The starting design was a helical minibinder that rested mainly by its second and third helices against a DUF952 domain-containing protein from Bacillales. All structures and binding effects described here were computed, and none was measured.

Target sequence: MQDSIIYCMVPKTYWEKWMDKDHYLPRDYEQEGFIHATKGDELLEKVANRVYAQFDEELYVLVVDETKTTSEVKYEAAKDGLLYPHIYGPLNQEAIVDIKQMNRIDGQWRLGTSIR

Starting binder sequence: GPPPPSPADAARRRAKRIELARLIAELERLYRRLRAQGKPIAYQLKLLDSYQNQLVYLARRVRSEAEFERRYRDLREWVLEDIAYARRQLAAR

Modelled complex:
């Protein structure tokens, strides 16, 4: 059975600005035109360690069911040759089925447990 | 914690940090060229910030030789990959 779960990482302080709204847009949305997401726990951790390696704020993971998104999800090739889901438009709150915290263990990000 | 690096290790680490600094500077120049072409680079600037912070961490906080070599290898690989990608994007126009 195919898992419909994709992940969006977001700093806790930025998420707090959006958590009570109908939708979510990341800080870079206006320039990019889509929301970056990642499929799979292992790839998520690799991306976190690349993009957020020495990030000193708490880092949350929006757990998204892509079958519930109102915006289109396209799987597009990244520079590593792998397909990554991109959400073309606002992310509706109903599609966010959980929120997890990333944990720093021995200097590395690891996917943690639900904060709900 | 692990002991500070020997003088020979310190010299080798300094050379590798200089190499990384040069690669990151090249990446920044390529991103400026993409921006001048009107291409969006918000994500690329996030990557650049991450790489700069990793270099600072490598220089100031990493004492273990094994950890230094692992972090150096990873950072170098990521920066080189992004340089190659940025050059391809510039060549496409």
């Amino acid at each position: 059975m195919q898992d419909s779960i994709i992940y969006c990482m977001v700093p806790k302080t930025y998420w707090e600005k959006w958590m009570d709204k109908d939708h979510y847009l990341p800080r870079d949305y206006e320039q990019e035109g889509f929301i970056h997401a990642t499929k799979g726990d292992e790839l998520l951790e690799k991306v976190a360690n690349r993009v957020y390696a020495q990030f000193d704020e708490e880092l949350y993971v929006l757990v998204v069911d892509e079958t519930k998104t109102t915006s289109e999800v396209k799987y597009e090739a990244a520079k590593d040759g792998l397909l990554y889901p991109h959400i073309y438009g606002p992310l509706n709150q109903e599609a966010i089925v959980d929120i997890k915290q990333m944990n720093r263990i021995d200097g590395q990000w690891r996917l943690g447990t639900s904060i709900r | 914690g692990p002991p500070p690096p020997s003088p020979a290790d310190a010299a080798r680490r300094r050379a590798k940090r200089i190499e990384l600094a040069r690669l990151i500077a090249e990446l920044e120049r390529l991103y400026r060229r993409l921006r001048a072409q009107g291409k969006p680079i918000a994500y690329q600037l996030k990557l650049l910030d991450s790489y700069q912070n990793q270099l600072v961490y490598l220089a100031r906080r990493v004492r273990s030789e094994a950890e230094f070599e692992r972090r150096y290898r990873d950072l170098r690989e990521w920066v080189l990959e992004d340089i190659a990608y940025a050059r391809r994007q510039l060549a496409a126009r």

At the beginning of helix 2, the backbones of binder Ala42 and Tyr43 hydrogen-bonded to target Glu32, and the Tyr43 ring lay against target His36. Binder Lys46 paired with target Asp28 and hydrogen-bonded to target Tyr52, while joining binder Leu47 and Ser50 around target Val51. Further along, binder Ser50 and Gln54 hydrogen-bonded to the target's main chain.

Target Arg50 lay between the two helices, met by binder Tyr51 from helix 2 and Trp78, Glu81 and Asp82 from helix 3. Binder Asp82 and Tyr85 also reached target Lys79. Each variant was built on the best design up to that point, called the parent sequence, and compared with it.

The first variant combined p.Ile41Val and p.Tyr57Phe, and predicted affinity was essentially unchanged. Binder residue 41, in a loop, only grazed target Glu32 with either side chain. On helix 2, phenylalanine lay against target Gln54 as tyrosine had, suggesting that the ring made this contact without needing the hydroxyl. Neither change was kept.

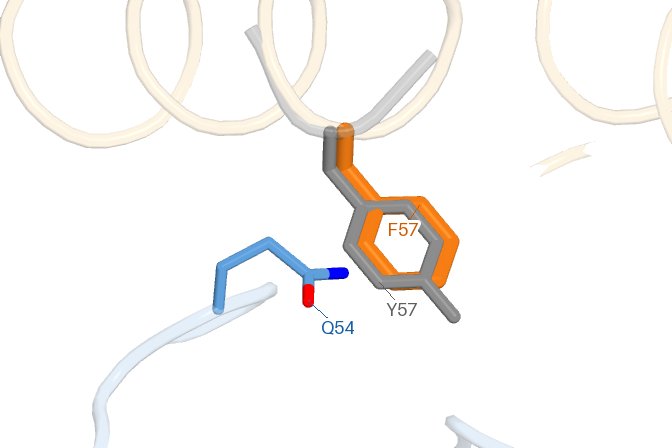
The p.Tyr57Phe change beside target Gln54, with the old side chain in gray, the new one in orange and target residues in blue. These views use one predicted model apiece and draw its polar contacts as dashes; the text goes by what most predictions agree on, which may be fewer bonds.

With p.Gln54Arg and p.Trp78Asp, predicted affinity fell. Arginine at binder position 54 still touched target Ala53 but lost glutamine's hydrogen bond to the backbone of target Arg50. On helix 3, Asp78 stayed against that arginine, adding a salt bridge and a hydrogen bond from its own backbone. Elsewhere, binder Tyr85 picked up target Ala78, while binder Leu47 left target Val51. The added charge pair apparently could not make up for the lost hydrogen bond and nonpolar surface.

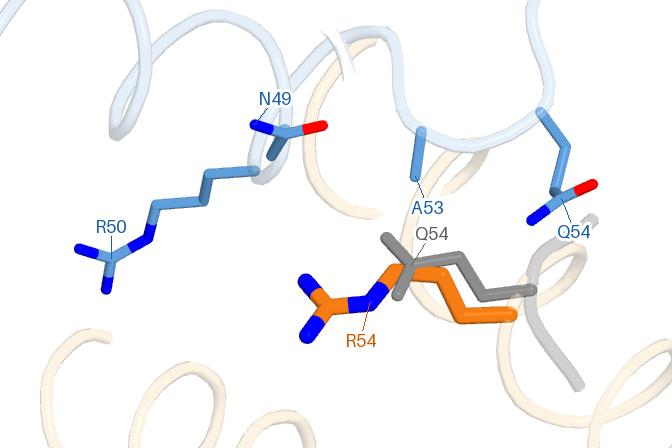
The p.Gln54Arg change with target Asn49, Arg50, Ala53 and Gln54.

The pair p.Pro40Tyr and p.Arg71Glu scored far below the parent sequence, and the binder could no longer be placed reliably. Both original residues were peripheral: loop residue Pro40 brushed target Gln31 and Glu32, and Arg71 on helix 3 skirted target Gln54, Gly107 and Gln108. Such light contacts do not explain so large a loss.

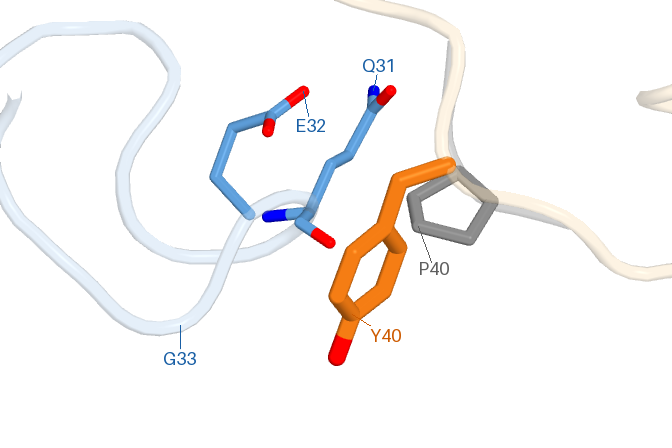
The p.Pro40Tyr change, overlaid on the parent's pose, with target Gln31, Glu32 and Gly33.

Combining p.Pro40Ala with p.Leu47Met also ranked far worse, leaving the binding mode uncertain. Binder Leu47 had made a hydrophobic contact with target Val51, and methionine, though similarly nonpolar, is longer and more flexible. Alanine may also have loosened the loop leading into helix 2. The two effects could not be separated.

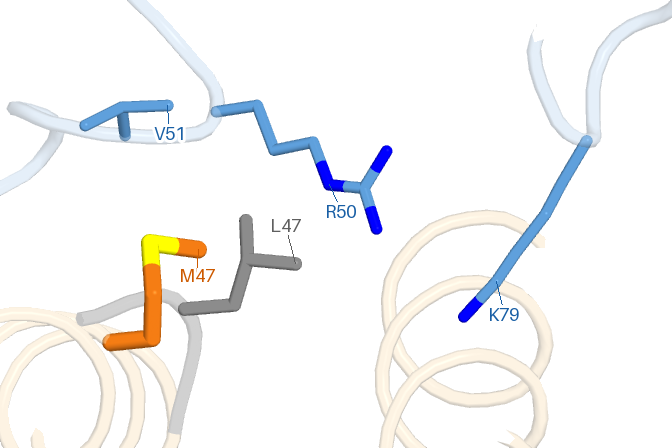
The p.Leu47Met change with target Arg50, Val51 and Lys79.

Predicted affinity decreased sharply with p.Gln44Ala and p.Tyr51Leu, and no dependable complex emerged. Binder Gln44 had only skimmed target Glu32, whereas binder Tyr51 had hydrogen-bonded to target Arg50. Leucine cannot make that side-chain bond, so it was the likelier cause, though it was not tested alone.

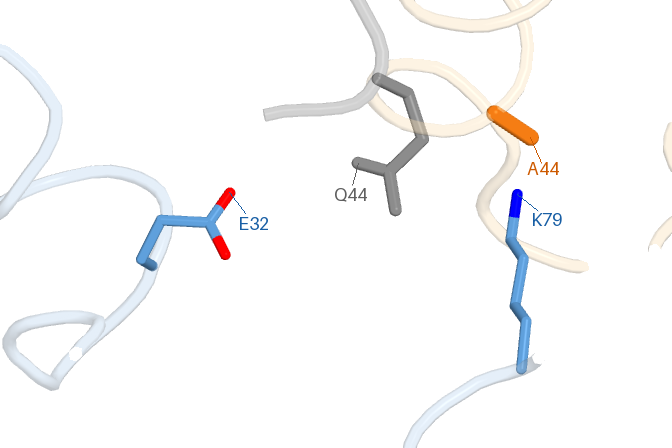
The p.Gln44Ala change with target Glu32 and Lys79.

A variant carrying p.Tyr51Gln and p.Asp82Gly scored far below the parent sequence, again without a trustworthy placement. Both changes replaced binder partners of target Arg50. Glutamine can form hydrogen bonds but lacks tyrosine's reach and rigidity. Glycine removed the carboxylate that had bridged target Arg50 and Lys79, and it may also have weakened helix 3.

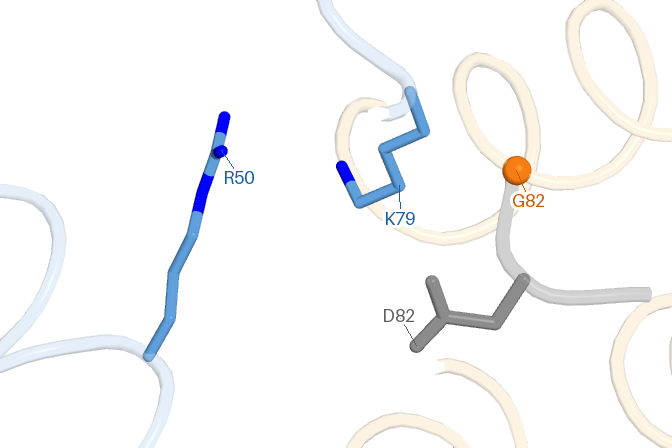
The p.Asp82Gly change with target Arg50 and Lys79.

Together, p.Tyr51His and p.Tyr85Trp were expected to reduce affinity greatly, and the binder's position was unresolved. Histidine kept a polar ring at binder position 51 but may have been too short to reach target Arg50. Tryptophan enlarged the helix 3 ring that had rested on target Lys79. Keeping both residues aromatic was not enough.

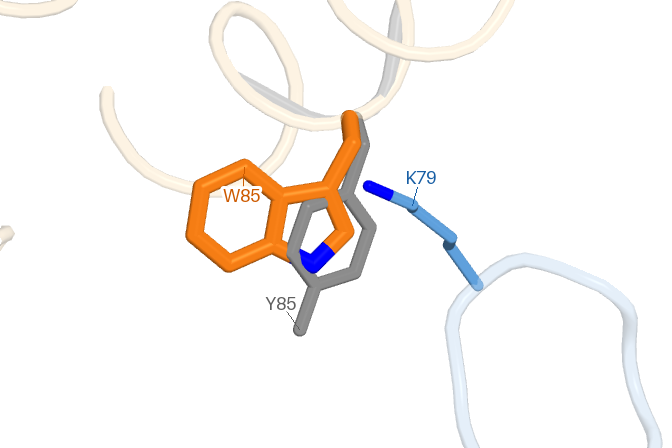
The p.Tyr85Trp change, overlaid on the parent's pose, with target Lys79.

The changes p.Pro40Thr and p.Arg71Tyr left predicted affinity about level. Binder Thr40 settled against target Gln31 and hydrogen-bonded to its backbone, and binder Tyr71 hydrogen-bonded to target Gln108. These new bonds at the rim brought no net gain, perhaps because exposed polar groups are already well satisfied by water. Proline was evidently not indispensable at position 40, but the parent sequence was retained.

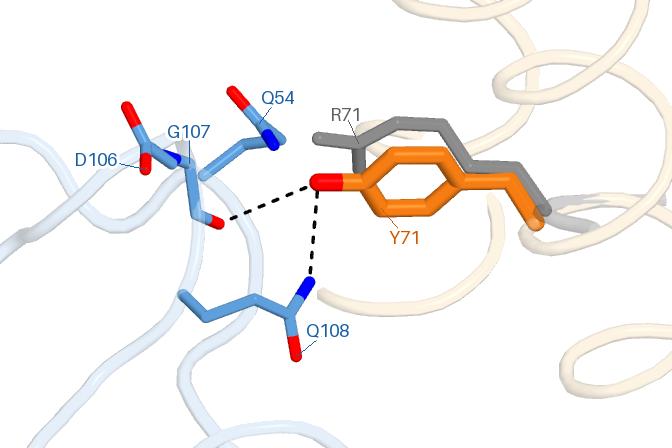
The p.Arg71Tyr change with target Gln54, Asp106, Gly107 and Gln108.

With p.Gln44Ser and p.Asn53Asp, both on helix 2, predicted affinity rose. Where glutamine had scarcely met target Glu32, binder Ser44 hydrogen-bonded to target Lys79. Binder Asp53 rested against target Gln54, which asparagine had only grazed. In addition, binder Tyr31 on helix 1 gained a hydrogen bond to target Lys79, and binder Leu47 extended its contacts to target Arg50 and Lys79.

The small serine may have let the lysine nestle among the helices, with hydroxyls at its charged tip and leucine along its stem, although the contribution of Asp53 could not be separated. Both changes were carried forward in the new parent sequence.

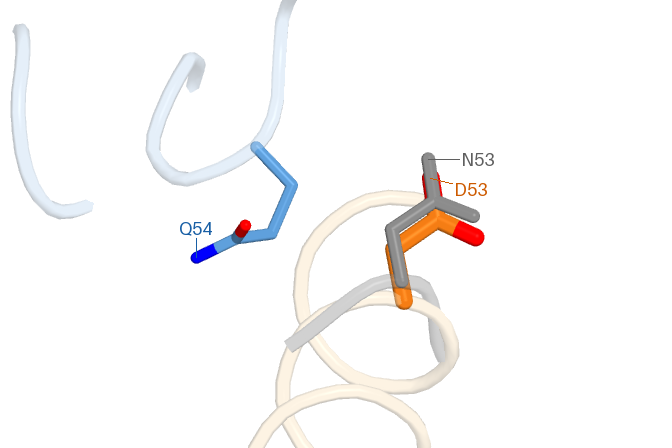
The p.Asn53Asp change beside target Gln54.

On this background, p.Tyr43His with p.Tyr51Trp ranked far worse and gave no credible binding mode. Binder Tyr43 had lain against target Glu32 and His36, and histidine offered a smaller ring there. Tryptophan took away the hydroxyl that bonded to target Arg50. Leucine, glutamine, histidine and tryptophan had now all accompanied large losses at binder position 51, pointing to a specific need for tyrosine, though each came with a second change.

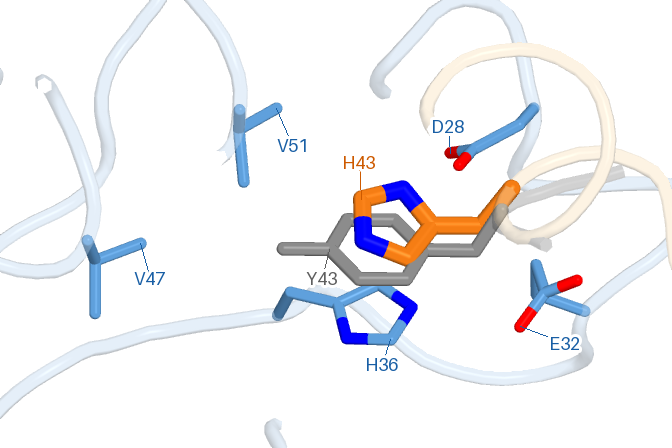
The p.Tyr43His change, overlaid on the parent's pose, with target Asp28, Glu32, His36, Val47 and Val51.

Predicted affinity fell steeply with p.Ser44Glu and p.Trp78Phe. Binder Glu44 formed a salt bridge with target Lys79 but also came close to the like charge of target Glu32, and binder Tyr31 lost its bond to the lysine. Binder Phe78 kept tryptophan's contacts with target Arg50, and binder Tyr51 now leaned on that arginine too. Repulsion and disturbance around the lysine are plausible causes, but the smaller ring at position 78 may have contributed.

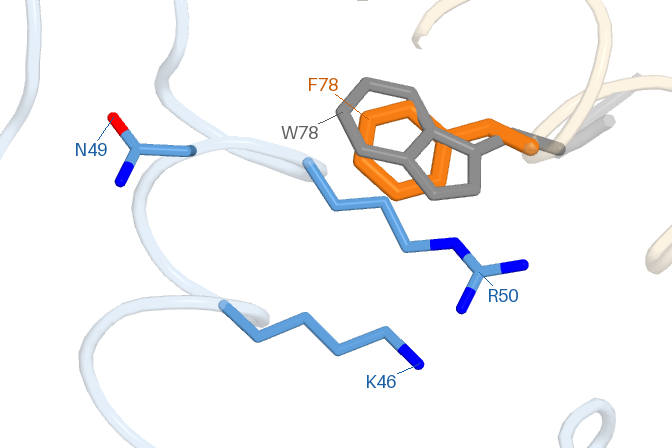
The p.Trp78Phe change with target Lys46, Asn49 and Arg50.

The variant with p.Tyr31Phe and p.Tyr43Trp scored below the parent sequence. Lacking the hydroxyl, binder Phe31 made no lasting contact with the target. Binder Trp43 kept the backbone bond to target Glu32 and the contact with His36, but its ring shifted from Glu32 toward target Val51. Binder Ser44 and Leu47 both let go of target Lys79, and the backbone of binder Trp78 lost its bond to target Arg50. This suggested that the contacts around the lysine depended on one another.

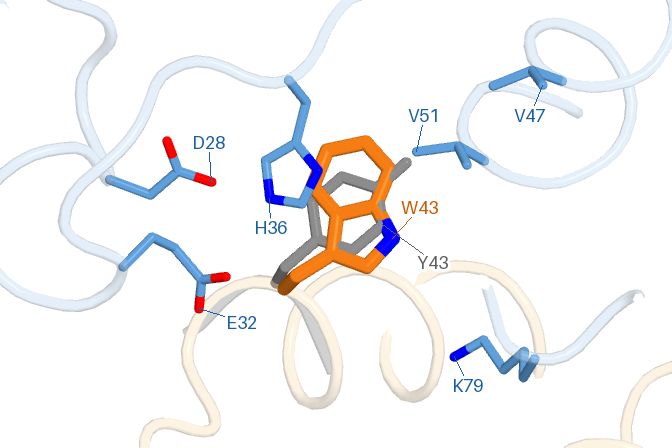
The p.Tyr43Trp change with target Asp28, Glu32, His36, Val47, Val51 and Lys79.

Predicted affinity decreased with p.Tyr43Ala and p.Leu47Tyr. Binder Ala43 preserved the backbone bond to target Glu32 but gave up the ring's contacts with Glu32 and His36. Binder Tyr47 touched target Arg50, Val51 and Lys79 as leucine had, yet binder Tyr31 and Ser44 lost their hydrogen bonds to the lysine. The larger side chain may have displaced it, or removing the Tyr43 ring may have let the helix shift.

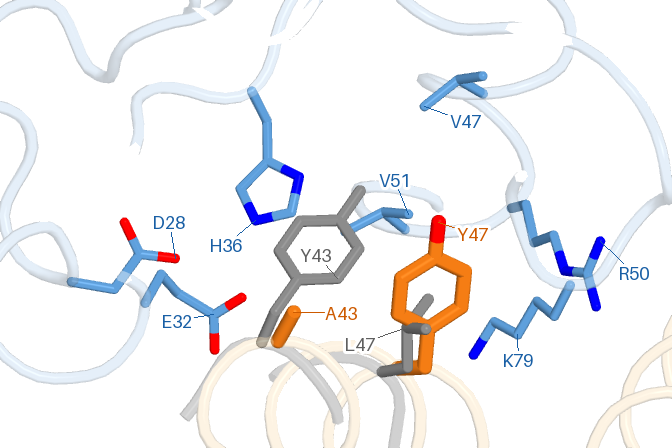
The p.Leu47Tyr and p.Tyr43Ala changes with target Asp28, Glu32, His36, Val47, Arg50, Val51 and Lys79.

Introducing p.Leu47Glu and p.Ser50Tyr was expected to reduce affinity severely, and the binder found no well-defined position. Glutamate put a charge where leucine had covered target Val51 and the neighboring Arg50 and Lys79. Binder Ser50 had sat close enough to hydrogen-bond to the backbone of target Arg50 and Val51, a space probably too tight for tyrosine.

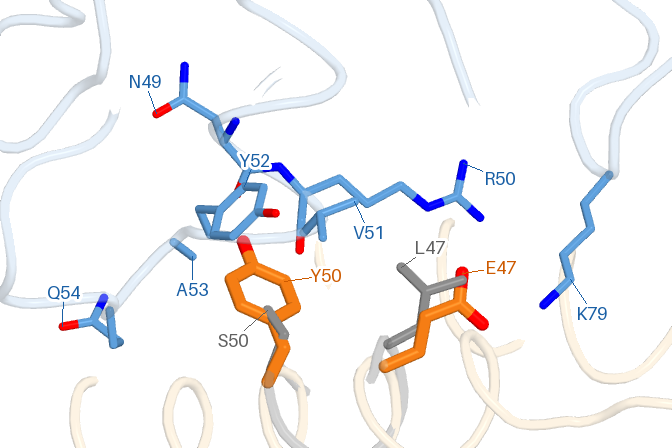
The p.Ser50Tyr and p.Leu47Glu changes, overlaid on the parent's pose, with target Asn49, Arg50, Val51, Tyr52, Ala53, Gln54 and Lys79.

The combination of p.Lys46Glu and p.Asp82Leu ranked far worse, with the complex too uncertain to read. Binder Lys46 had lain along target Val51 and hydrogen-bonded to target Tyr52, and glutamate shortened it and reversed its charge near target Asp28. Leucine at binder position 82 removed a salt bridge to target Arg50. Either change could have spoiled the match of charges.

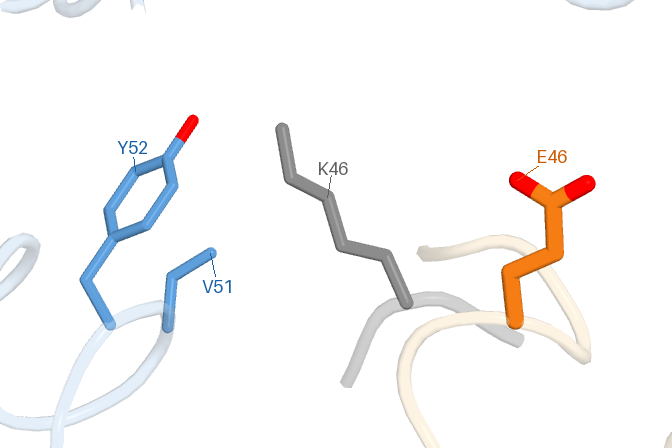
The p.Lys46Glu change, overlaid on the parent's pose, with target Val51 and Tyr52.

With p.Tyr57Phe and p.Arg71Val, predicted affinity increased. Binder Phe57 kept the ring contact with target Gln54, while binder Val71 had no persistent target contact and its neighbor Arg70 came to rest on target Gln108. Hydrogen bonds to target Arg50 from binder Gln54 and the Trp78 backbone were lost, so the contacts do not readily explain the gain. Since p.Tyr57Phe had earlier been part of a neutral pair, shortening Arg71 may have mattered, but the background and partner change differed. Both changes were kept.

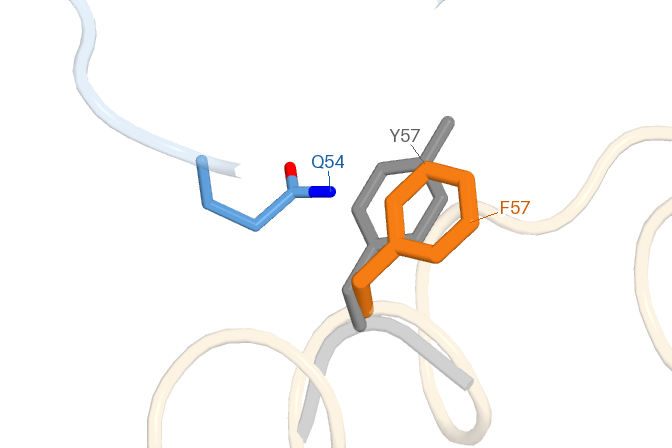
The p.Tyr57Phe change beside target Gln54.

This variant was the best overall. Carrying p.Gln44Ser, p.Asn53Asp, p.Tyr57Phe and p.Arg71Val, it ranked far better than the starting design, and its interface was predicted with confidence.

Final binder sequence: GPPPPSPADAARRRAKRIELARLIAELERLYRRLRAQGKPIAYSLKLLDSYQDQLVFLARRVRSEAEFERVYRDLREWVLEDIAYARRQLAAR

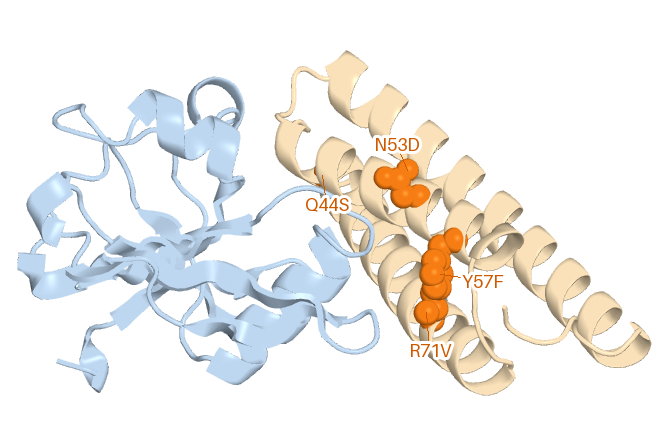
The final complex, with the target in pale blue, the binder in pale orange and side chains that differ from the start as orange spheres.

Although changes were only ever tested in pairs, the predictions favored a binder that surrounds the target's Arg50 and Lys79. For Arg50, that meant tyrosine at binder position 51, tryptophan at 78 and carboxylates at 81 and 82. For Lys79, it meant hydroxyls from binder Tyr31 and Ser44, with Leu47 and Tyr85 alongside. Around target Val51, they favored lysine at binder position 46, leucine at 47 and a small serine at 50 that can reach the target backbone. Binder Tyr43 supplied a ring against target Glu32 and His36, while binder Asp53, Phe57 and Arg61 met target Gln54.

The predictions argued against replacing binder Tyr51 or Asp82, putting bulk or charge at positions 47 and 50, resizing the residue at 43, or placing an acid at 44 or 46, near the target's own carboxylates. Extra salt bridges and rim hydrogen bonds did not by themselves ensure a better predicted affinity, and the favored designs kept the central contacts with target Arg50 and Val51 while holding Lys79 more fully.